An exposed methionine marked the binding site on the target, a DUF3052 family protein (or one domain of it) from a Thermoleophilaceae bacterium. It sat on a helix beside a strand, with lysines and arginines scattered around both. All structures and outcomes here were computed, so every statement about binding is a prediction, not a measurement.

Target sequence: MASNRDYSGRTTVQKLGVKPDQRLEVAGDVGTGLRREVKDVIGRGLVRSGALDGAVVLVESLEEGHAALERYRPRLRDDGYLWVVTRKRGHEAYVGQMQLIPLAKRLGLIDNKTCSIDGERSGIRFVIPRAMRGAGEASAAA

Starting minibinder, 64 residues: QALSPEERADFKEELRKKRDYYEYEFEHGVPLPGPEGLEVLEDPEEMMEEVAETLALYDAADAQ

A model of the two together, with the target as the first chain:
């Protein structure tokens, strides 16, 4: 019987978990037509500052990836998400997305999903773990 | 920014678990049942290669 590996049944915005009314920021060249699709789903304009339900950000080096984690972490609400988009292996700006995980963990983020954006780009999703929210909040409050 | 020996060991173990999830998906055509959202939405073989590459980097750094 055919396997359950048909990934073509979901759109990119569905794979990313984009929902109506989210406050989202999109930065960089995250995929052909993706900004328009995101705006169509959320039914509002993209944000450029302030609190975030989510962000989708293209990075082209490990240094840029670390900077993005630092930039977006403080704006992310407790149940929000950060998708870091990277170029795939073979591209001049390829970034091994797994290498982002240790710094993300130090910032109070864990990864919990990956997906293909298109033939040239992949994404890794970072979220605030429920177990670490109290510890991080206590540290910030001190 | 350097990871402590414990952080490095923890990360390497996490990568091995990710490899197991991707290998299961590659072999069976479905994601490994489990609590995390480690569902791979592209070829799991590519994800296994990235995990192996990352493990190799950290293994090389641990060798003196």
């Amino acid at each position: 019987m055919a396997s359950n590996r048909d990934y073509s049944g979901r759109t990119t915005v569905q794979k990313l978990g984009v929902k109506p009314d989210q406050r989202l920021e999109v930065a960089g060249d995250v995929g052909t037509g993706l900004r328009r699709e995101v705006k169509d789903v959320i039914g509002r304009g993209l944000v450029r500052s302030g609190a975030l339900d989510g962000a989708v950000v293209l990075v082209e080096s490990l240094e840029e990836g670390h900077a993005a984690l630092e930039r977006y972490r403080p704006r992310l609400r407790d149940d929000g998400y950060l998708w870091v988009v990277t170029r795939k292996r073979g591209h001049e700006a390829y970034v091994g997305q797994m290498q982002l995980i240790p710094l993300a963990k130090r910032l109070g983020l864990i990864d919990n999903k990956t997906c293909s954006i298109d033939g040239e780009r992949s994404g890794i999703r970072f979220v605030i773990p429920r177990a670490m929210r109290g510890a991080g909040e206590a540290s910030a409050a001190a | 920014q350097a990871l402590s020996p414990e952080e490095r060991a923890d990360f390497k173990e996490e990568l091995r678990k990710k490899r197991d999830y991707y290998e299961y998906e590659f072999e069976h055509g479905v994601p490994l049942p489990g609590p995390e959202g480690l569902e791979v939405l592209e070829d799991p073989e590519e994800m296994m290669e990235e995990v192996a590459e990352t493990l190799a980097l950290y293994d090389a750094a641990d060798a003196q």

In the starting model, binder residues L15, K18 and Y22 from the first helix and E50, V51 and T54 from the second surrounded that methionine, target M98. Binder E7, E14 and E53 formed salt bridges with target R106, K105 and R89, respectively. Each candidate carried one binder substitution and was compared with the current lead, initially the starting design.

The first candidate carried E39R, on the binder's strand, where the glutamate had no steady contact with the target. Predicted affinity was flat. The backbones of R39 and nearby L41 formed hydrogen bonds with the backbone of target T114, but this pairing brought no net gain, and E39 stayed.

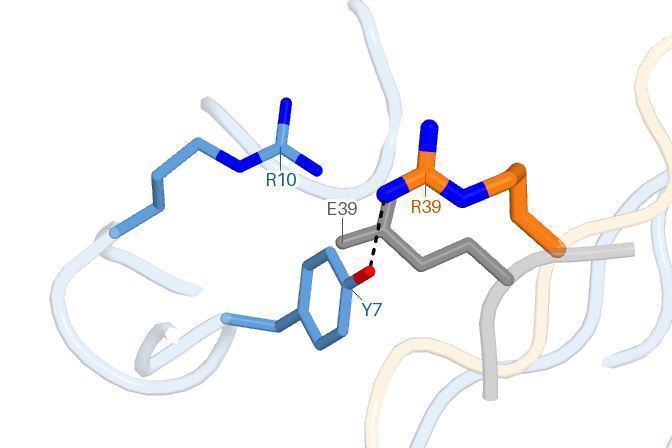
E39R near target Y7 and R10, with the old side chain in gray, the new one in orange and target residues in blue. The close-ups each come from a single predicted structure, whose polar contacts are dashed; the text follows the consensus of the predictions, so the two can differ.

Q1N shortened the N-terminal residue, which only grazed target L103 and R106. After Q1N, the binder was expected to bind as before. The asparagine brushed target H66 and R106, and binder L57 settled against target Q99. A loose chain end probably contributed little with either amide, and Q1 was retained.

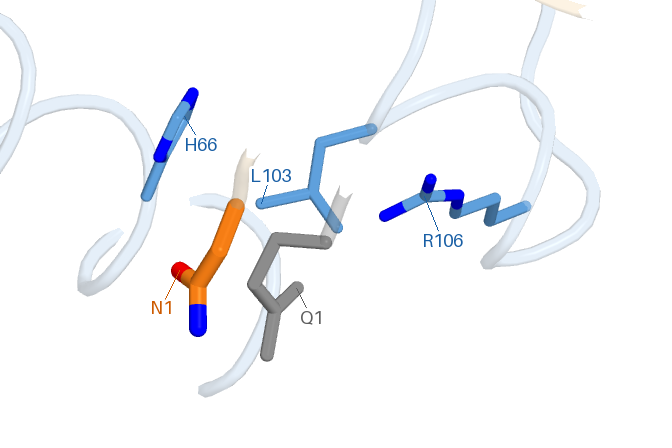
Q1N with target H66, L103 and R106.

V40F put an aromatic ring on the binder's strand, where valine lightly touched target Y7 and T114. For V40F, modelled binding to the target was steady. The phenylalanine rested against Y7, a contact perhaps too peripheral to matter, and the lead kept its valine.

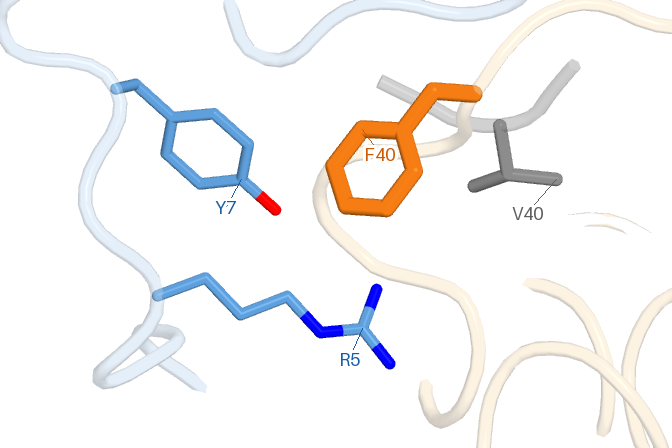
V40F near target R5 and Y7, with the old binder laid onto the new pose.

E25D shortened a first-helix glutamate that hydrogen-bonded to target Y7. With E25D in place, the binder matched the current lead in predicted binding. The aspartate formed a salt bridge with target R5 instead, and binder L57 again met target Q99. One polar contact had apparently replaced another of similar worth, and E25 remained.

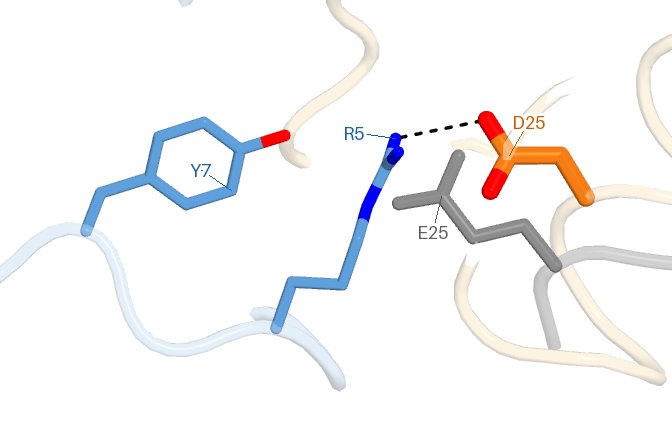
E25D with target R5 and Y7.

Y22R replaced a first-helix tyrosine that lay against target M98. Weaker binding was computed for Y22R. The model could not place this binder with confidence, so no new contacts could be read from it. A flexible, charged side chain was plausibly a poor substitute for a ring beside methionine, and the substitution was dropped.

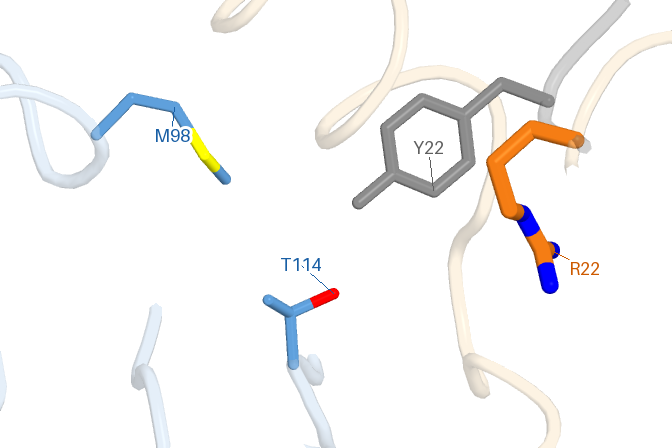
Y22R with target M98 and T114.

L38N made a loop residue polar, where leucine had skimmed target D111 and N112. Predicted affinity came out level. The asparagine held no steady contact, while binder L57 again reached target Q99. The leucine's marginal contacts seemed to count for little in this design, and the lead was unchanged.

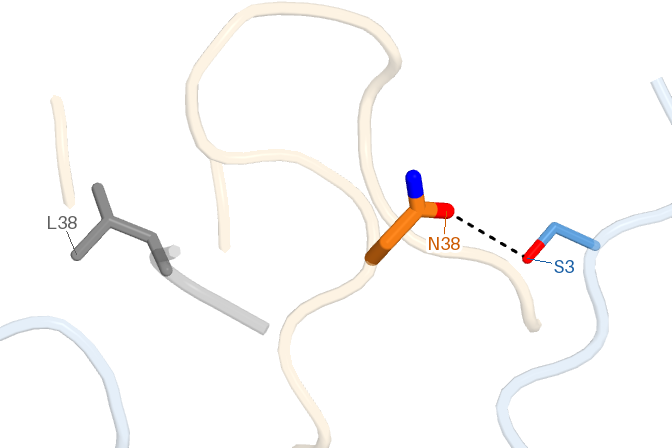
L38N near target S3, with the old binder laid onto the new pose.

F11L reduced a first-helix side chain that sat against target I101 and P102. After F11L, the binder was predicted to hold about as tightly as before. Leucine kept P102 but lost I101, and the contact between binder L57 and target Q99 recurred. A smaller hydrophobic group appeared sufficient here, though it offered no advantage, so F11 stayed.

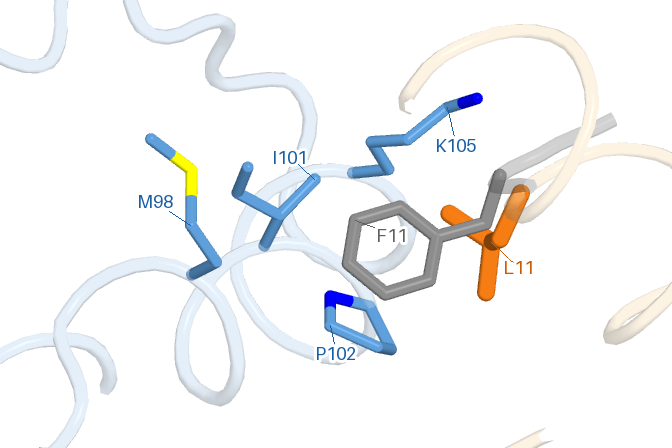
F11L with target M98, I101, P102 and K105.

Y58M changed a second-helix tyrosine that had no steady contact with the target. For Y58M, predicted binding was higher, and this candidate became the current lead. Methionine made no steady contact either, so the contacts did not explain the gain. An effect on the binder's own packing was one possibility.

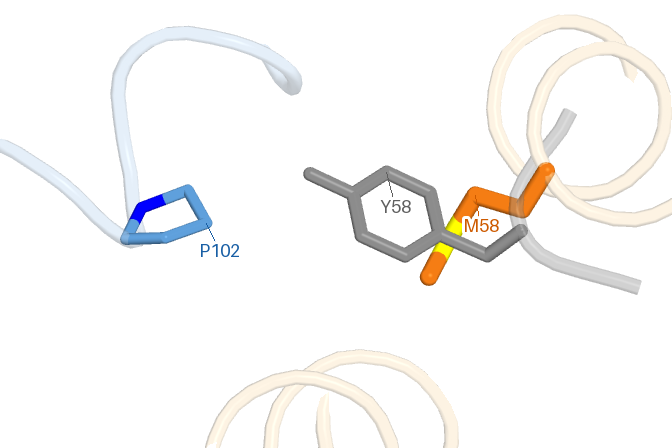
Y58M near target P102.

D43N exchanged an acid for its amide in the loop after the binder's strand, where the aspartate had no lasting target contact. With D43N in place, the binder outperformed the current lead in the prediction, and the substitution was carried forward alongside Y58M. The asparagine hydrogen-bonded to target T114 and nestled against T114 and C115. Nearby, binder E42 gained contact with target K15, and binder E46 a hydrogen bond to target S122. An amide can donate hydrogen bonds as well as accept them, and is easier to bury than a carboxylate, which probably let the loop settle onto this uncharged stretch of the target's strand.

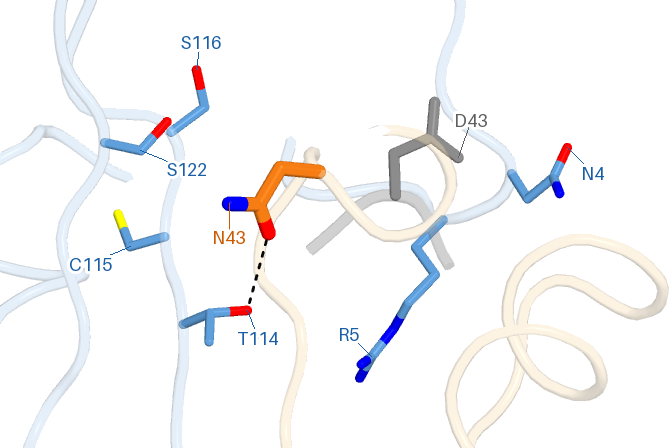
D43N with target N4, R5, T114, C115, S116 and S122.

E46D shortened the second-helix glutamate that now lay along target K88 and hydrogen-bonded to target S122. The computed result was weaker binding, and E46 was kept. Aspartate held neither contact, and binder L41 and N43 lost their packing against target K113 and T114, respectively. With the charge unchanged, the likely cause was a lack of reach.

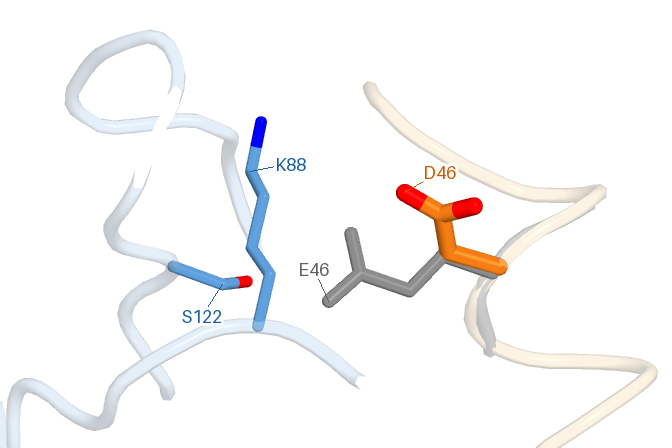
E46D with target K88 and S122.

G29P stiffened the loop after the first helix, at a glycine with no steady target contact in the current lead. Predicted affinity went down, and the glycine stayed. Proline only brushed target R5. Binder V40 gained contact with target Y7, but binder E39 lost a backbone hydrogen bond to target N112, and binder L41 came away from target K113. Proline's restricted backbone may have shifted the loop and disturbed the strand further along.

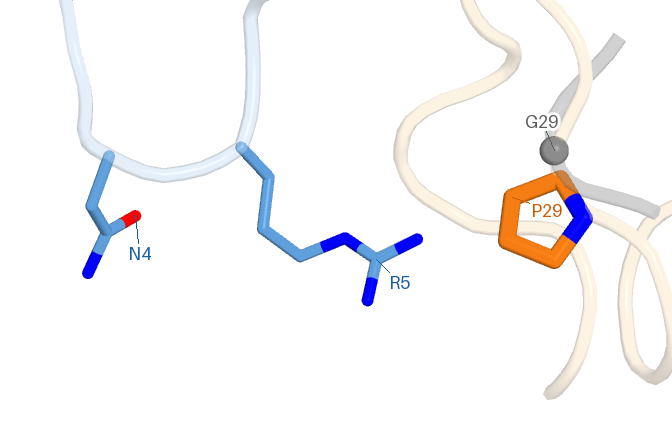
G29P with target N4 and R5.

E50D shortened a second-helix glutamate that lay against target G96, Q97 and M98 and hydrogen-bonded to the backbone of the latter two. After E50D, the binder was expected to bind more tightly, and this candidate took over as the current lead. Aspartate kept those hydrogen bonds and the packing on G96 and M98, giving up only the packing on Q97, while binder L41 gained contact with target R10. Free backbone NH groups at the start of a helix suit a carboxylate, and the shorter side chain may have capped the target's helix with less flexibility to lose.

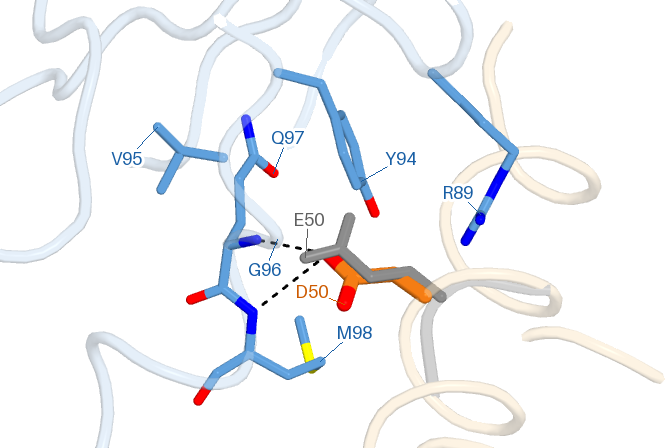
E50D with target R89, Y94, V95, G96, Q97 and M98.

E49R reversed the charge of a second-helix residue that held target R89 through a salt bridge and a backbone hydrogen bond. For E49R, computed binding held steady. The arginine merely grazed R89, and binder L41 lost its contact with target R10. The salt bridge was apparently dispensable, perhaps because it was exposed to water or because binder E53 also paired with R89. The lead retained E49.

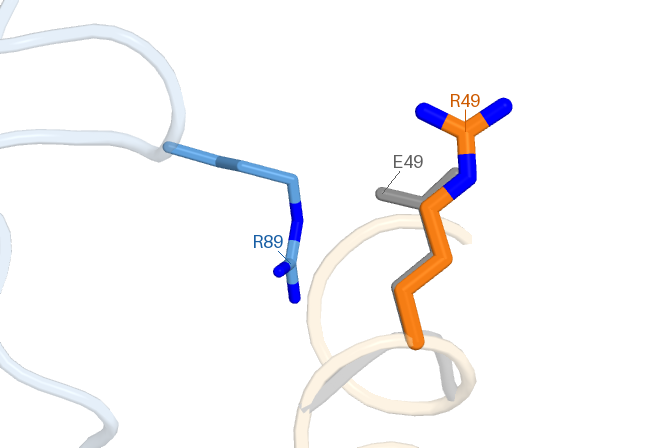
E49R with target R89.

N43G removed the loop side chain that, in the current lead, hydrogen-bonded to target T114 and the C115 backbone and rested on C115 and S116. With N43G in place, the binder fell short of the current lead in predicted binding and was set aside. Glycine made a backbone hydrogen bond with target R5 instead. Binder E42 moved from target K15 to S116, and binder L41 lost both its backbone bond to S116 and its contact with target R10. Since asparagine had done better than both aspartate and glycine, the amide itself seemed to anchor this loop.

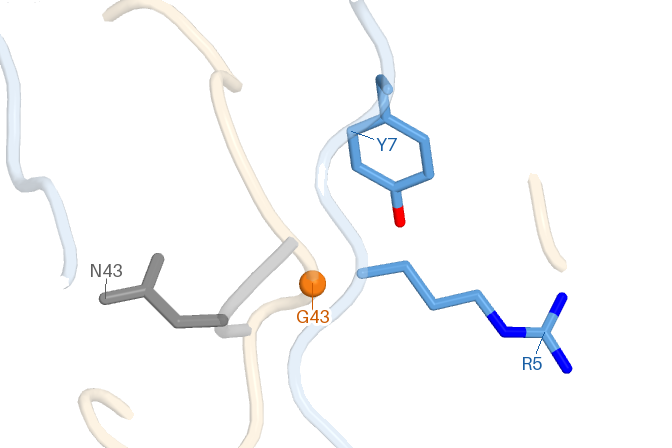
N43G near target R5 and Y7, with the old binder laid onto the new pose.

M47F placed a ring on the second helix, where methionine fitted against target Q97 and T114. Looser binding was computed for M47F, so M47 remained. The phenylalanine touched M98 and T114, and the binder's pose shifted. Binder E42 took over contacts with target R10 and K113 from binder E39, and binder K18 left target I101. The rigid ring probably did not fit a space that a flexible chain could follow.

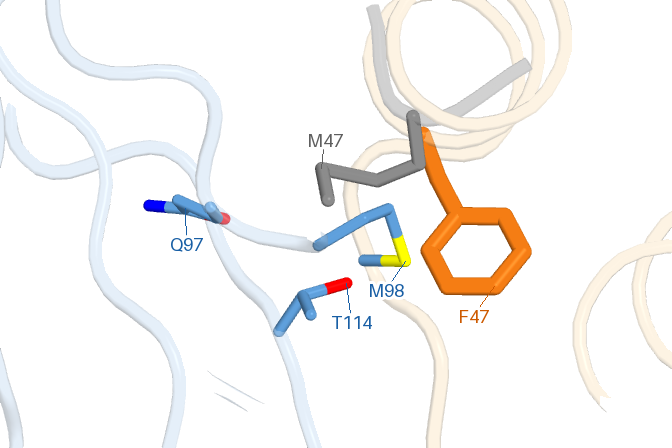
M47F with target Q97, M98 and T114.

E14R reversed the charge of a first-helix glutamate that formed a salt bridge with target K105 but also sat close to the acidic target D111. Predicted affinity dropped, and the substitution was not adopted. Arginine mirrored the arrangement, pairing with D111 while sitting close to K105. Binder D10 picked up K105 and binder E42 reached target Y7 and R10, but binder L38 lost target N112, and binder E39 and L41 both lost R10. The swap seemed to trade one repulsion for another while unsettling the binder's strand.

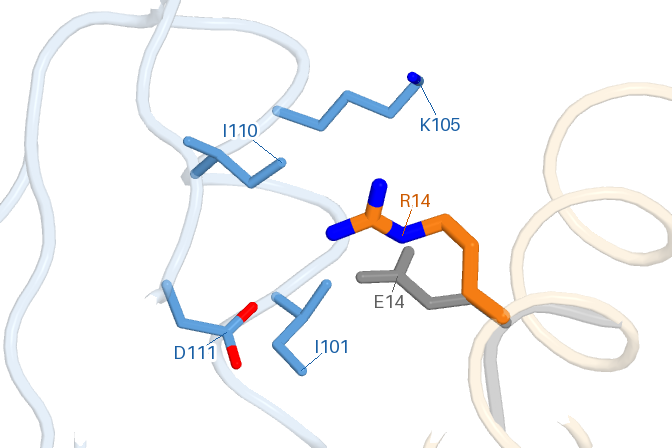
E14R with target I101, K105, I110 and D111.

E39T changed the strand glutamate, which by now formed salt bridges with target R10 and K113, lay along K113 and paired through its backbone with target N112 and T114. After E39T, the binder was predicted to bind more loosely, and E39 was kept. Threonine only skimmed N112, K113 and T114, and binder L41 lost its backbone bond to target S116. Although threonine generally suits strands, it lacked the charge and reach for those basic partners. Arginine had probably been tolerated here earlier because the glutamate had then made no steady contacts.

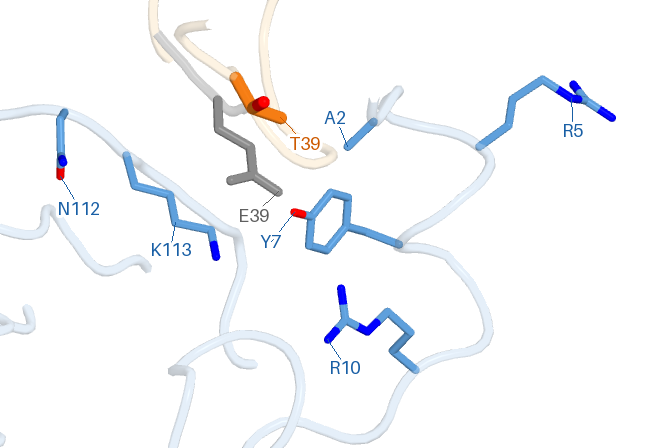
E39T with target A2, R5, Y7, R10, N112 and K113.

The best design overall combined Y58M, D43N and E50D. It had a confidently modelled interface and was predicted to bind far better than the starting design.

Final sequence: QALSPEERADFKEELRKKRDYYEYEFEHGVPLPGPEGLEVLENPEEMMEDVAETLALMDAADAQ

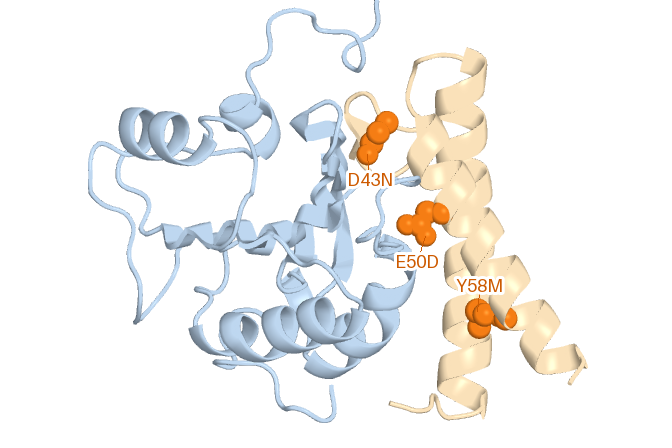
The final complex, with the target in pale blue, the binder in pale orange and the side chains that differ from the start as orange spheres.

The predictions favored a binder that enclosed target M98 and also paired with the target's strand from N112 to S116. Binder F11, L15, K18, V51 and T54 supplied the packing around M98, and leucine had served equally at position 11 in the starting design. A short acid at binder position 50 suited the backbone of target Q97 and M98. Along the target's strand, the preferred binder residues were glutamate at 39 for target R10 and K113, an amide at 43 for T114 and C115, a full-length glutamate at 46 for K88 and S122, and flexible methionine at 47, with L41 adding packing and backbone bonds. Methionine was also preferred to tyrosine at 58, for no reason visible in the contacts.

The predictions disfavored arginine at binder positions 14 and 22, proline at 29, threonine at 39, glycine or aspartate at 43, aspartate at 46 and phenylalanine at 47. The substitutions tried at 1, 25, 38, 40 and 49 made little difference. Side-chain length had to suit each position, since the same change from glutamate to aspartate was predicted to be neutral at 25, harmful at 46 and helpful at 50.